# Design review: a minibinder against a putative Chitinophaga acetyltransferase

This site on a putative acetyltransferase from Chitinophaga poses a mixed chemical problem. An exposed strand edge offers backbone hydrogen bonds, nonpolar side chains lie on both faces of that strand, and acidic and basic groups surround them. A binder has to cover the nonpolar surface while leaving the polar groups with partners or access to water.

Target sequence: MDKSFIIRTATNRDRDKIIDLVKRTLPEFNYVYAPDTYESDLANIEANYTRKGGTFEVIETFDSDIIGTVALQKADNNTCWLKKMYIDSNYRGLKLGDLLLKKALQKAVKLHFKEVCLQTARSMSAAINLFKKYGFVIKEEGDDITMSKKLL

Starting binder, 91 residues: MKEEEKKEYEEIFAKFRKGDKKAREFLKKALSDDEEIKKILEKDDPSPAQKVKVVVRYLKKNYGMSDEEIQKYLSKVFDDVEEIVDFKKLQ

Here is the predicted structure of the unmutated complex.
């Protein structure tokens, strides 16, 4: 247990470390960090997620590093969007994506959502396979793919 | 470990999590020979995972608890922690 991590809800105190993770991760997918458009919600994590009936979860190591994220954004009383799933590349191969997705789905049930939706690029084959493994089905196909999972 | 002892340290850990100065000083004394923990407890506001590390070290040192026993009890003390995972168990 001396080399461990926790999964917990983020607060705005985590903002800079979360932005740093995103900056480390986006170049792998040929994306540029865009704080005034795509990543503007990270300016206030609590206001954009937690206080609106969703959540923002992080993996924090015992060394205080943020190495993974996942968020649920409320769409309506029954539906949320899974967003901001990032894994530090130095921690890949440890199934942290599986763990975070599992915890996000458990949290969606606790928050009383009936359905989780997500949107991902068609080229994200590993992510799409992971979502299918956890019961997501494809709803719309185009340049981006929309997937959803009904919760019990 | 006895149920009365569990209740006592659970209250201390809950107070420590919330930033209580008395609980922090208690843990500083109890773990004064641990340099890594001493560095954490010198901070005004240790991170949530650093607070969990302090509690884990205390339980191992003072009660000889196994990793499995510690896993079972930490969710009671850290309400905002969804799970604690040992990197060795991910394989």
């Amino acid at each position: 247990m001396d080399k461990s991590f926790i999964i917990r809800t983020a607060t705005n105190r985590d903002r800079d470390k979360i932005i740093d993770l995103v900056k480390r991760t986006l170049p792998e997918f040929n994306y540029v960090y865009a704080p005034d458009t795509y990543e503007s919600d990270l300016a206030n994590i609590e206001a954009n997620y937690t206080r609106k009936g969703g959540t923002f979860e992080v993996i924090e190591t015992f060394d205080s590093d943020i190495i993974g994220t996942v968020a649920l954004q409320k769409a309506d009383n029954n539906t949320c969007w899974l967003k901001k799933m990032y894994i530090d590349s130095n921690y890949r191969g440890l199934k942290l994506g599986d763990l975070l997705l599992k915890k996000a789905l458990q949290k969606a049930v606790k928050l009383h959502f009936k359905e989780v939706c997500l949107q991902t690029a068609r080229s994200m084959s590993a992510a799409i396979n992971l979502f299918k493994k956890y019961g997501f089905v494809i709803k719309e196909e185009g340049d981006d793919i929309t997937m959803s999972k009904k919760l019990l | 470990m006895k149920e009365e002892e569990k209740k006592e340290y659970e209250e201390i850990f809950a107070k420590f999590r919330k930033g209580d100065k008395k609980a922090r000083e208690f843990l500083k004394k109890a773990l004064s020979d641990d340099e890594e923990i001493k560095k954490i407890l010198e901070k005004d506001d240790p991170s949530p995972a650093q607070k969990v590390k302090v509690v884990v070290r205390y339980l191992k040192k003072n009660y000889g608890m196994s990793d499995e026993e510690i896993q079972k009890y930490l969710s009671k003390v850290f309400d905002d922690v969804e799970e604690i995972v040992d990197f060795k168990k991910l394989q």

All structures were modelled, and every gain, loss or preservation of binding was judged by computation rather than measured.

In the starting model, a binder strand spanning Glu82 to Asp86 paired with the target strand at Phe5 and Ile7. The binder's fourth helix lay across target Ile6 and Phe62, while binder Phe87 and Leu90 rested on target Phe5 and Leu94. Each mutant was built on the best design so far, called the reference, and compared with it. All substitutions are in the binder.

## 1. A49S and F87Y

A49S with F87Y was predicted to bind much more weakly, and no reliable complex emerged. Binder Ala49 had nestled against target Ile6, Glu60 and Phe62, while Phe87 lay among target residues including Phe5, Ile67, Tyr91 and Leu94. Each substitution added a hydroxyl, which is costly to bury without a partner, but this mutant could not separate their effects.

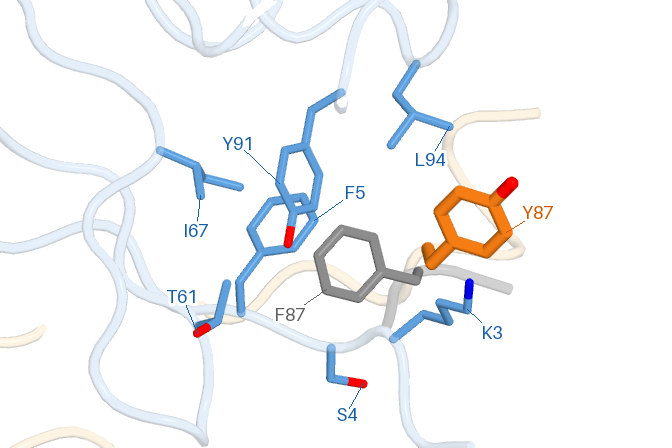
F87Y is shown near target Phe5, Ile67, Tyr91 and Leu94, with the old side chain gray, the new one orange and target residues blue. Throughout, dashed lines are the polar contacts of just the one model drawn; the discussion ignores those that don't recur across predictions.

## 2. D86E

D86E was predicted to be neutral, so the reference stood. Binder Asp86 had hydrogen-bonded to the backbone of target Met1. Glutamate kept that bond and also leaned against Met1, suggesting that either length of acidic side chain could serve.

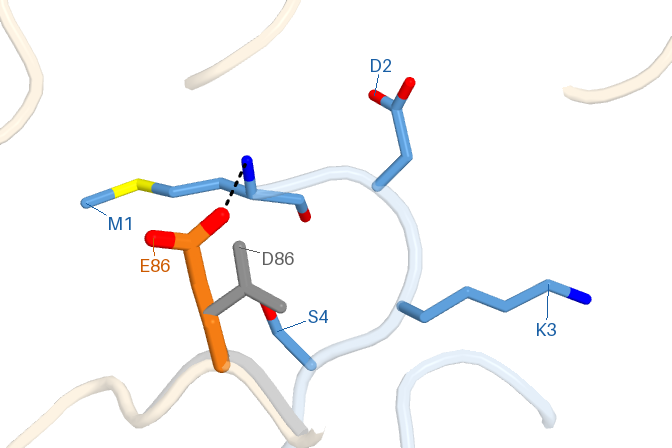
D86E is shown beside target Met1, Asp2, Lys3 and Ser4.

## 3. F26I

With F26I, predicted affinity was essentially unchanged, and the substitution was not kept. Neither phenylalanine nor isoleucine at this position in the binder's second helix touched the target consistently. The fold apparently accepted either nonpolar residue.

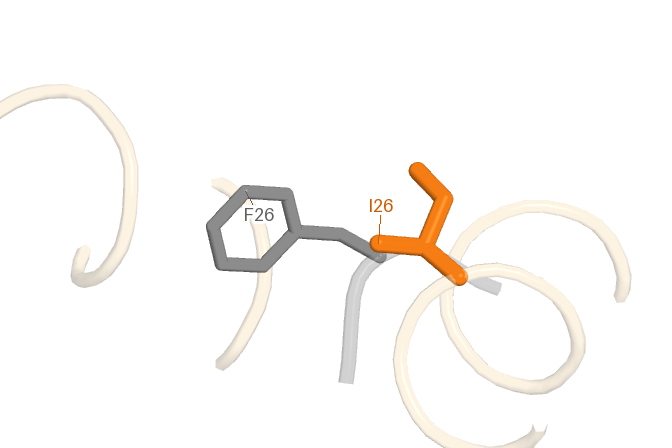
F26I is shown with no target residue close enough to draw.

## 4. D67M, I70F and V85F

D67M, I70F and V85F together matched the reference in silico without displacing it. Binder Met67 lay against target Met1 as aspartate had, and position 70 made no lasting contact before or after. Phe85 preserved valine's backbone bond and packing with target Phe5 and reached further, to Ile7 and Leu99.

Elsewhere, binder Pro46 gained a backbone hydrogen bond to target Arg13, and binder Ile84 met target Phe62. However, binder Val52 left target Ile6, and binder Glu82 lost its backbone bond and packing with target Ile7. The gains and losses may have cancelled.

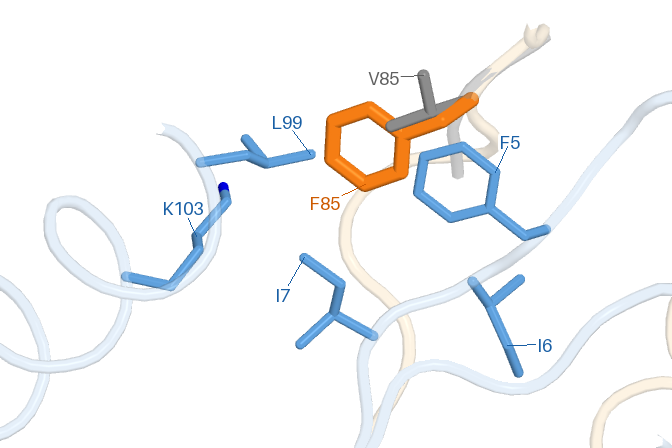
V85F is shown with target Phe5, Ile7, Leu99 and Lys103.

## 5. P48D, D67N and I84V

Combining P48D, D67N and I84V was expected to hurt severely, leaving no dependable binding pose. Binder Pro48 had rested on target Arg8, Asp67 on target Met1, and Ile84 on target Ile6. Losing the rigid proline at the start of the fourth helix, or trimming the strand's nonpolar contact, could have mattered, but none of the substitutions was isolated.

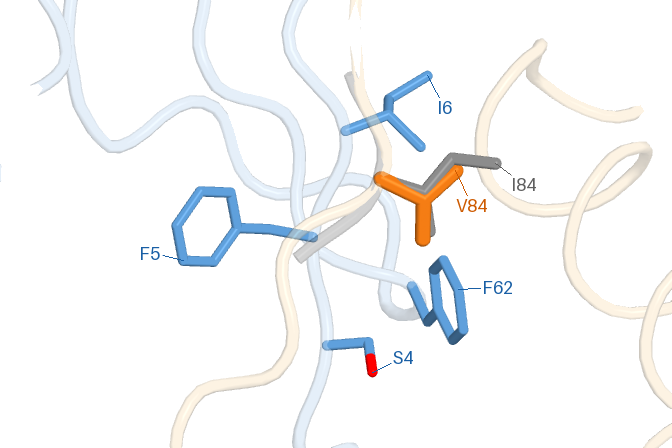
I84V is shown near target Phe5, Ile6 and Phe62.

## 6. R57K and L90A

The R57K and L90A mutant underperformed in silico. Binder Arg57 had formed a salt bridge with target Asp2, which the shorter lysine did not sustain despite its matching charge. Leu90 had covered target Phe5 and Leu94, whereas alanine only grazed Leu94 and Lys95. Binder Phe87 also lost contact with target Thr61 and Ile67, so Leu90 may have helped seat it. Either substitution could account for the decline.

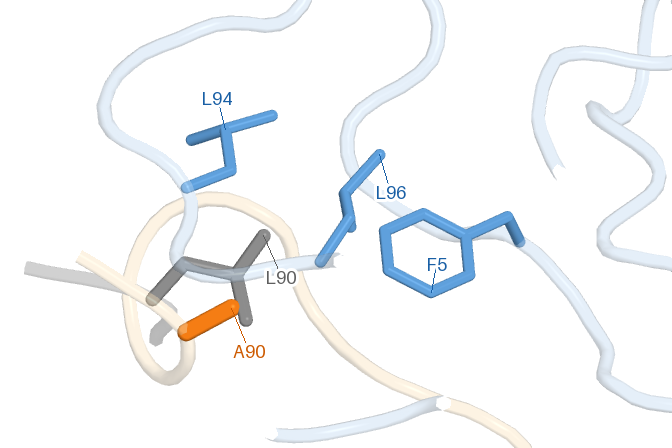
L90A is shown with target Phe5, Leu94 and Leu96.

## 7. Q50W and E83K

Q50W with E83K was predicted to be strongly deleterious, and the binder could not be placed with confidence. Binder Gln50 had touched target Ser64, while Glu83 paired with the backbone of target Ile7 and formed a salt bridge with Lys103. Lysine would turn that attraction into repulsion, and tryptophan might crowd the loop at Ser64. Their separate costs remained unknown.

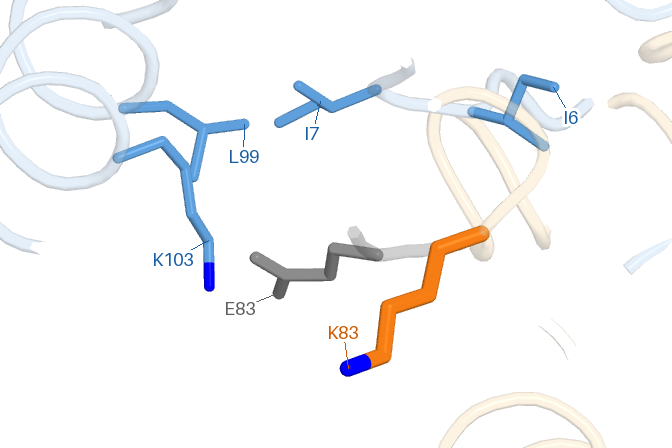
E83K, laid onto the reference pose, is shown with target Ile7, Leu99 and Lys103.

## 8. P48L and V56D

Predicted affinity was far lower for P48L with V56D, which yielded no credible complex. Binder Pro48 had contacted target Arg8, and Val56 had contacted target Met1. Aspartate put a charge into a nonpolar contact, a plausible liability. This was also another poor result without Pro48, although that residue was again not changed alone.

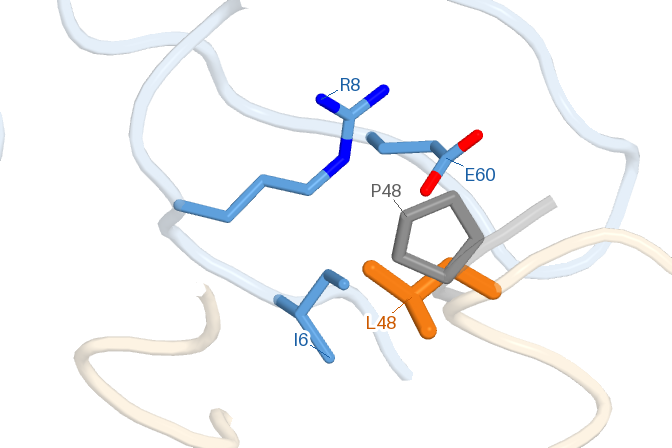
P48L is shown near target Ile6, Arg8 and Glu60.

## 9. A49I

A49I alone was expected to hurt binding greatly, and no trustworthy pose remained. Binder Ala49 had fitted its methyl group against target Ile6, Glu60 and Phe62 while its backbone hydrogen-bonded to Glu60. Isoleucine is nonpolar too, but its branched bulk probably prevented the helix from approaching so closely.

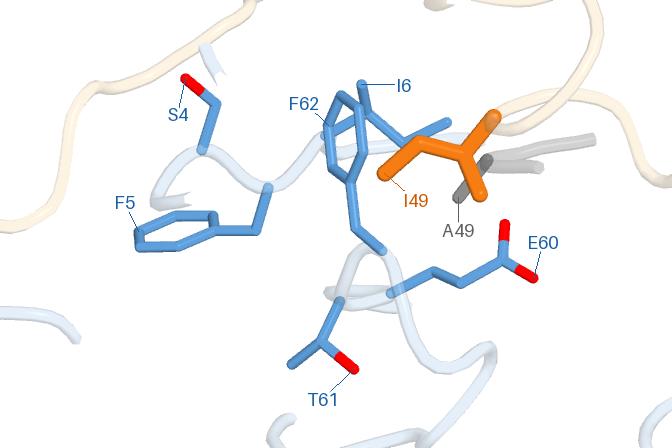
A49I is shown among target Ile6, Glu60, Thr61 and Phe62.

## 10. S47K

S47K underperformed by a wide margin in silico, with no well-defined complex. Binder Ser47, just ahead of the fourth helix, had hydrogen-bonded to target Glu60 and Ser64. Although lysine complements glutamate in charge, its long chain probably could not reproduce those short-range bonds.

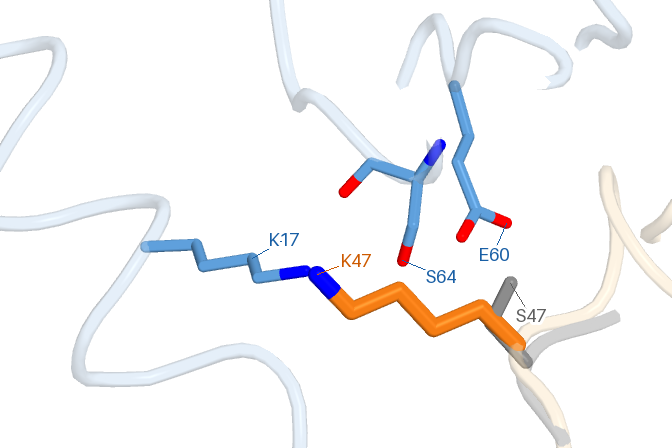
S47K, laid onto the reference pose, is shown with target Lys17, Glu60 and Ser64.

## 11. A49E and E83D

The mutant carrying A49E and E83D was predicted to bind far more weakly and lacked a reliable pose. Glutamate at binder position 49 would bring bulk and like charge to the tight spot beside target Glu60. Aspartate at 83 kept its charge but shortened the reach to target Lys103. A49E was the likelier cause, given the isoleucine result, but this was not established.

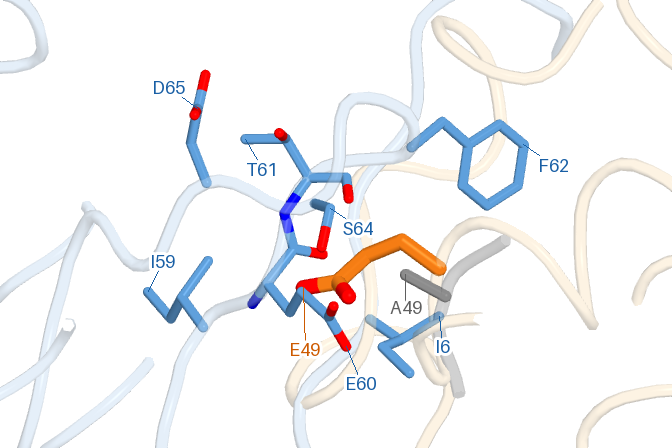
A49E, laid onto the reference pose, is shown with target Ile6, Glu60, Phe62 and Ser64.

## 12. A49S

By itself, A49S was predicted to be highly deleterious, again without a dependable complex. Serine adds only a hydroxyl to the alanine that sat against target Ile6, Glu60 and Phe62. Together with isoleucine and glutamate, it suggested a space too snug for anything larger, whether polar or nonpolar. A49S was thus sufficient to explain the first mutant, leaving the effect of F87Y unknown.

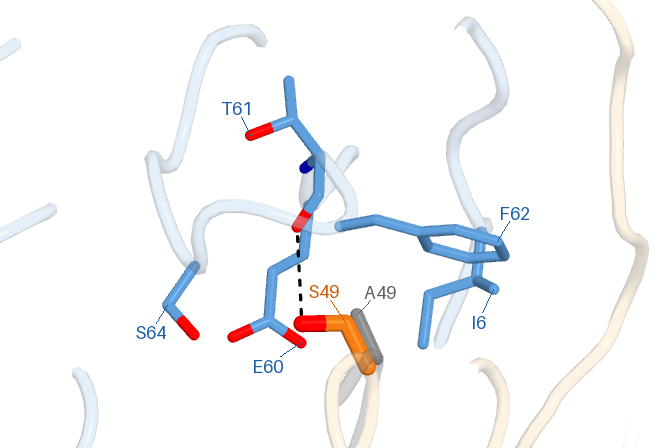
A49S is shown with target Ile6, Glu60, Phe62 and Ser64.

## 13. V81M

V81M lowered predicted affinity. Methionine, in the loop before the binder's strand, still contacted target Ile6 as valine had. However, binder Glu82 drew away from target Ile7 and the like-charged Glu57, and binder Glu83 no longer packed against target Lys103. The longer side chain may have nudged the strand out of position.

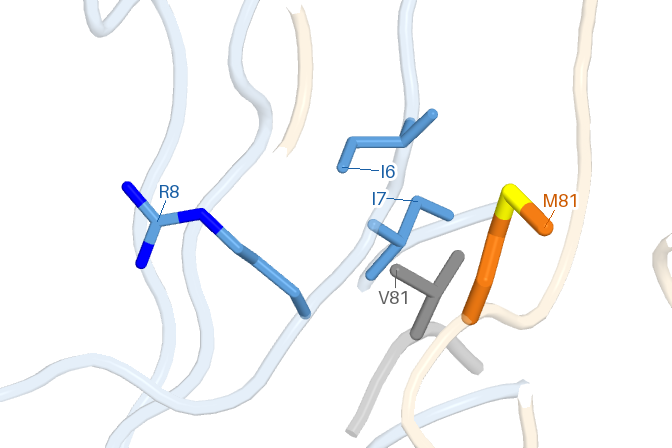
V81M is shown beside target Ile6, Ile7 and Arg8.

## 14. A49I and R57N

A49I with R57N fell far below the reference in silico and gave no convincing pose. Asparagine at binder position 57 could not replace arginine's salt bridge with target Asp2. Since A49I alone had been similarly damaging, probably by crowding target Ile6 and Phe62, little could be learned about R57N.

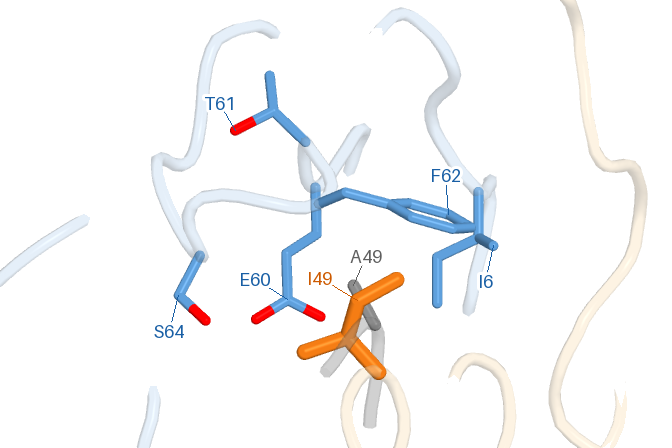
A49I is shown with target Ile6, Glu60 and Phe62.

## 15. D45R and L74I

D45R with L74I was expected to hurt badly, and the model settled on no clear complex. Binder Asp45 had formed a salt bridge with target Arg13, so arginine would set like charges face to face. Leu74, in the fifth helix, had made no regular target contact. The charge reversal was the more obvious suspect, though isoleucine could have disturbed the binder's own packing.

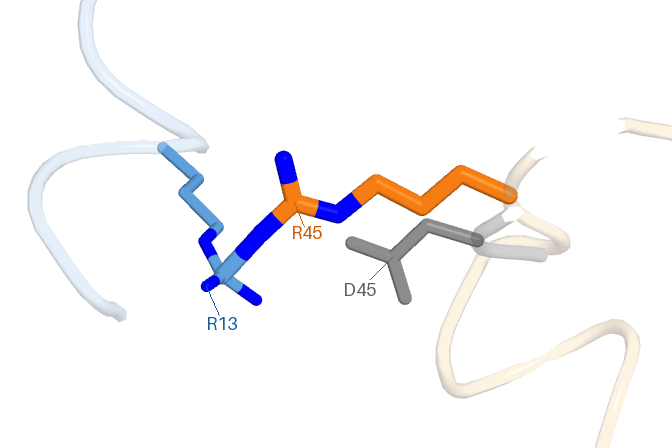
D45R is shown near target Arg13.

## 16. E5T, Y63F and Y73L

E5T, Y63F and Y73L together were predicted to be beneficial, and this mutant became the reference. The positions lay in the binder's first, fourth and fifth helices, and none engaged the target before or after. Contacts therefore did not explain the gain. Replacing tyrosines with less polar residues may have improved internal packing, but no single substitution could be credited.

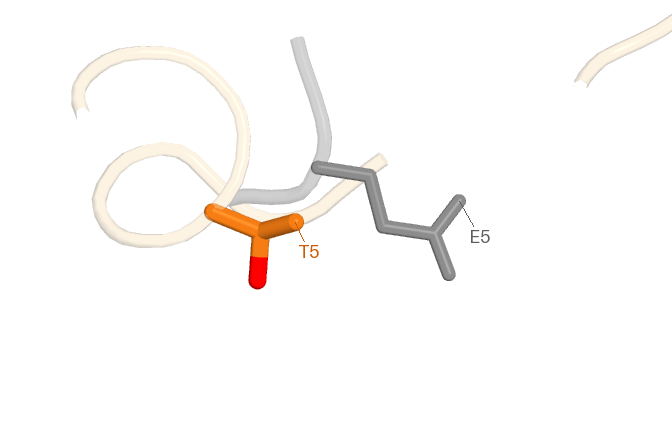
E5T is shown with no target residue within drawing range.

## 17. V55A

Added to that reference, V55A was predicted to bind more tightly and was carried forward. Neither valine nor alanine at this fourth-helix position held a target contact. Nearby, however, binder Lys53 gained a salt bridge with target Asp63, and Val56 reached target Phe62. Binder Glu82 also formed a salt bridge with target Lys110, as it had in the starting model. Alanine is small and favors helices, so it may have let this helix settle better against the target.

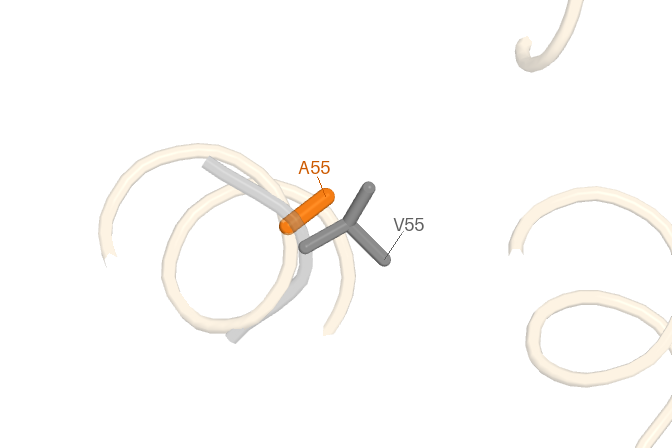
V55A is shown with no target residue near enough to appear.

## 18. A14L and S75V

A14L with S75V outperformed the updated reference in silico and replaced it. These positions, in the binder's first and fifth helices, stayed clear of the target, while binder Glu82 lost its packing on target Ile7 and its salt bridge with Lys110. The contacts offered no explanation for the improvement. One or both larger nonpolar residues may have firmed up the fold.

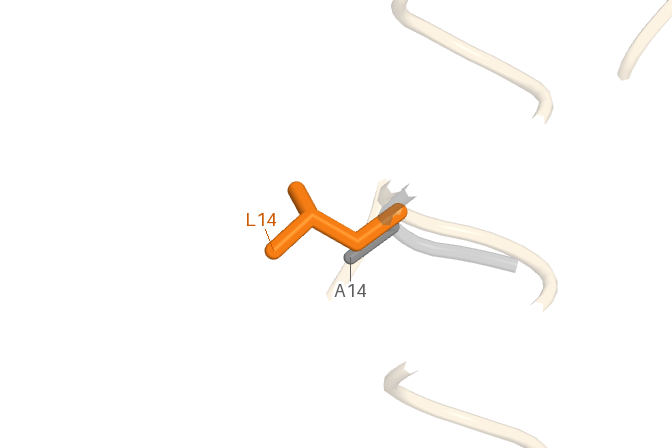
A14L is shown with no target residue close enough to include.

## The resulting design

The best design carried E5T, A14L, V55A, Y63F, Y73L and S75V. It far outperformed the starting binder in silico, with a confidently modelled interface, although none of its substituted residues contacted the target consistently.

Final sequence: MKEETKKEYEEIFLKFRKGDKKAREFLKKALSDDEEIKKILEKDDPSPAQKVKVAVRYLKKNFGMSDEEIQKLLVKVFDDVEEIVDFKKLQ

Its additional contacts included binder Ile70 and Ile84 against target Met1, and backbone pairing between binder Asp80 and target Thr9.

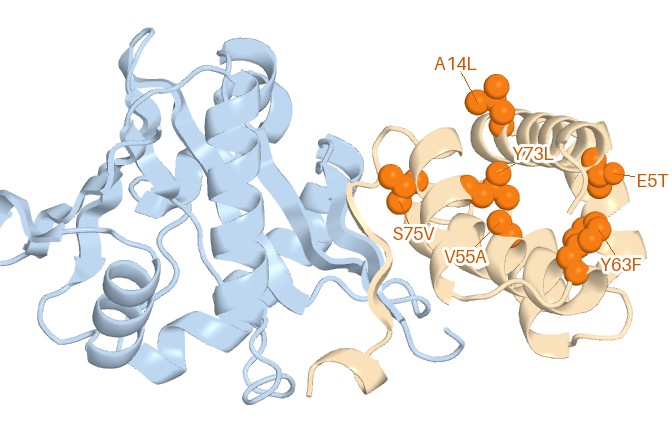
The final complex is shown with the target pale blue, the binder pale orange and side chains that differ from the start as orange spheres.

## What this target wants from a binder

The predictions favored a binder strand paired with the target backbone at Phe5 and Ile7, beside a helix lying closely over target Ile6 and Phe62. The clearest preferences were binder Ala49, where even serine was strongly disfavored, and Ser47, a short hydrogen-bonding partner for target Glu60 and Ser64. Compact valine was preferred to methionine at binder position 81.

Other features were supported only by contacts and combined substitutions. These included binder Pro48, nonpolar Val56 and Ile84, and large nonpolar residues at 87 and 90 covering target Phe5 and Leu94. Likewise, the models favored acidic binder residues at 45 and 83 facing target Arg13 and Lys103, and arginine at 57 facing target Asp2. Binder position 86 accepted either acid, and 85 accommodated phenylalanine in combination.

Overall, the predictions argued against crowding the start of the fourth helix, reversing paired charges or placing charge in nonpolar contacts. They favored preserving the contact residues and adjusting the helices behind them, including alanine at binder position 55.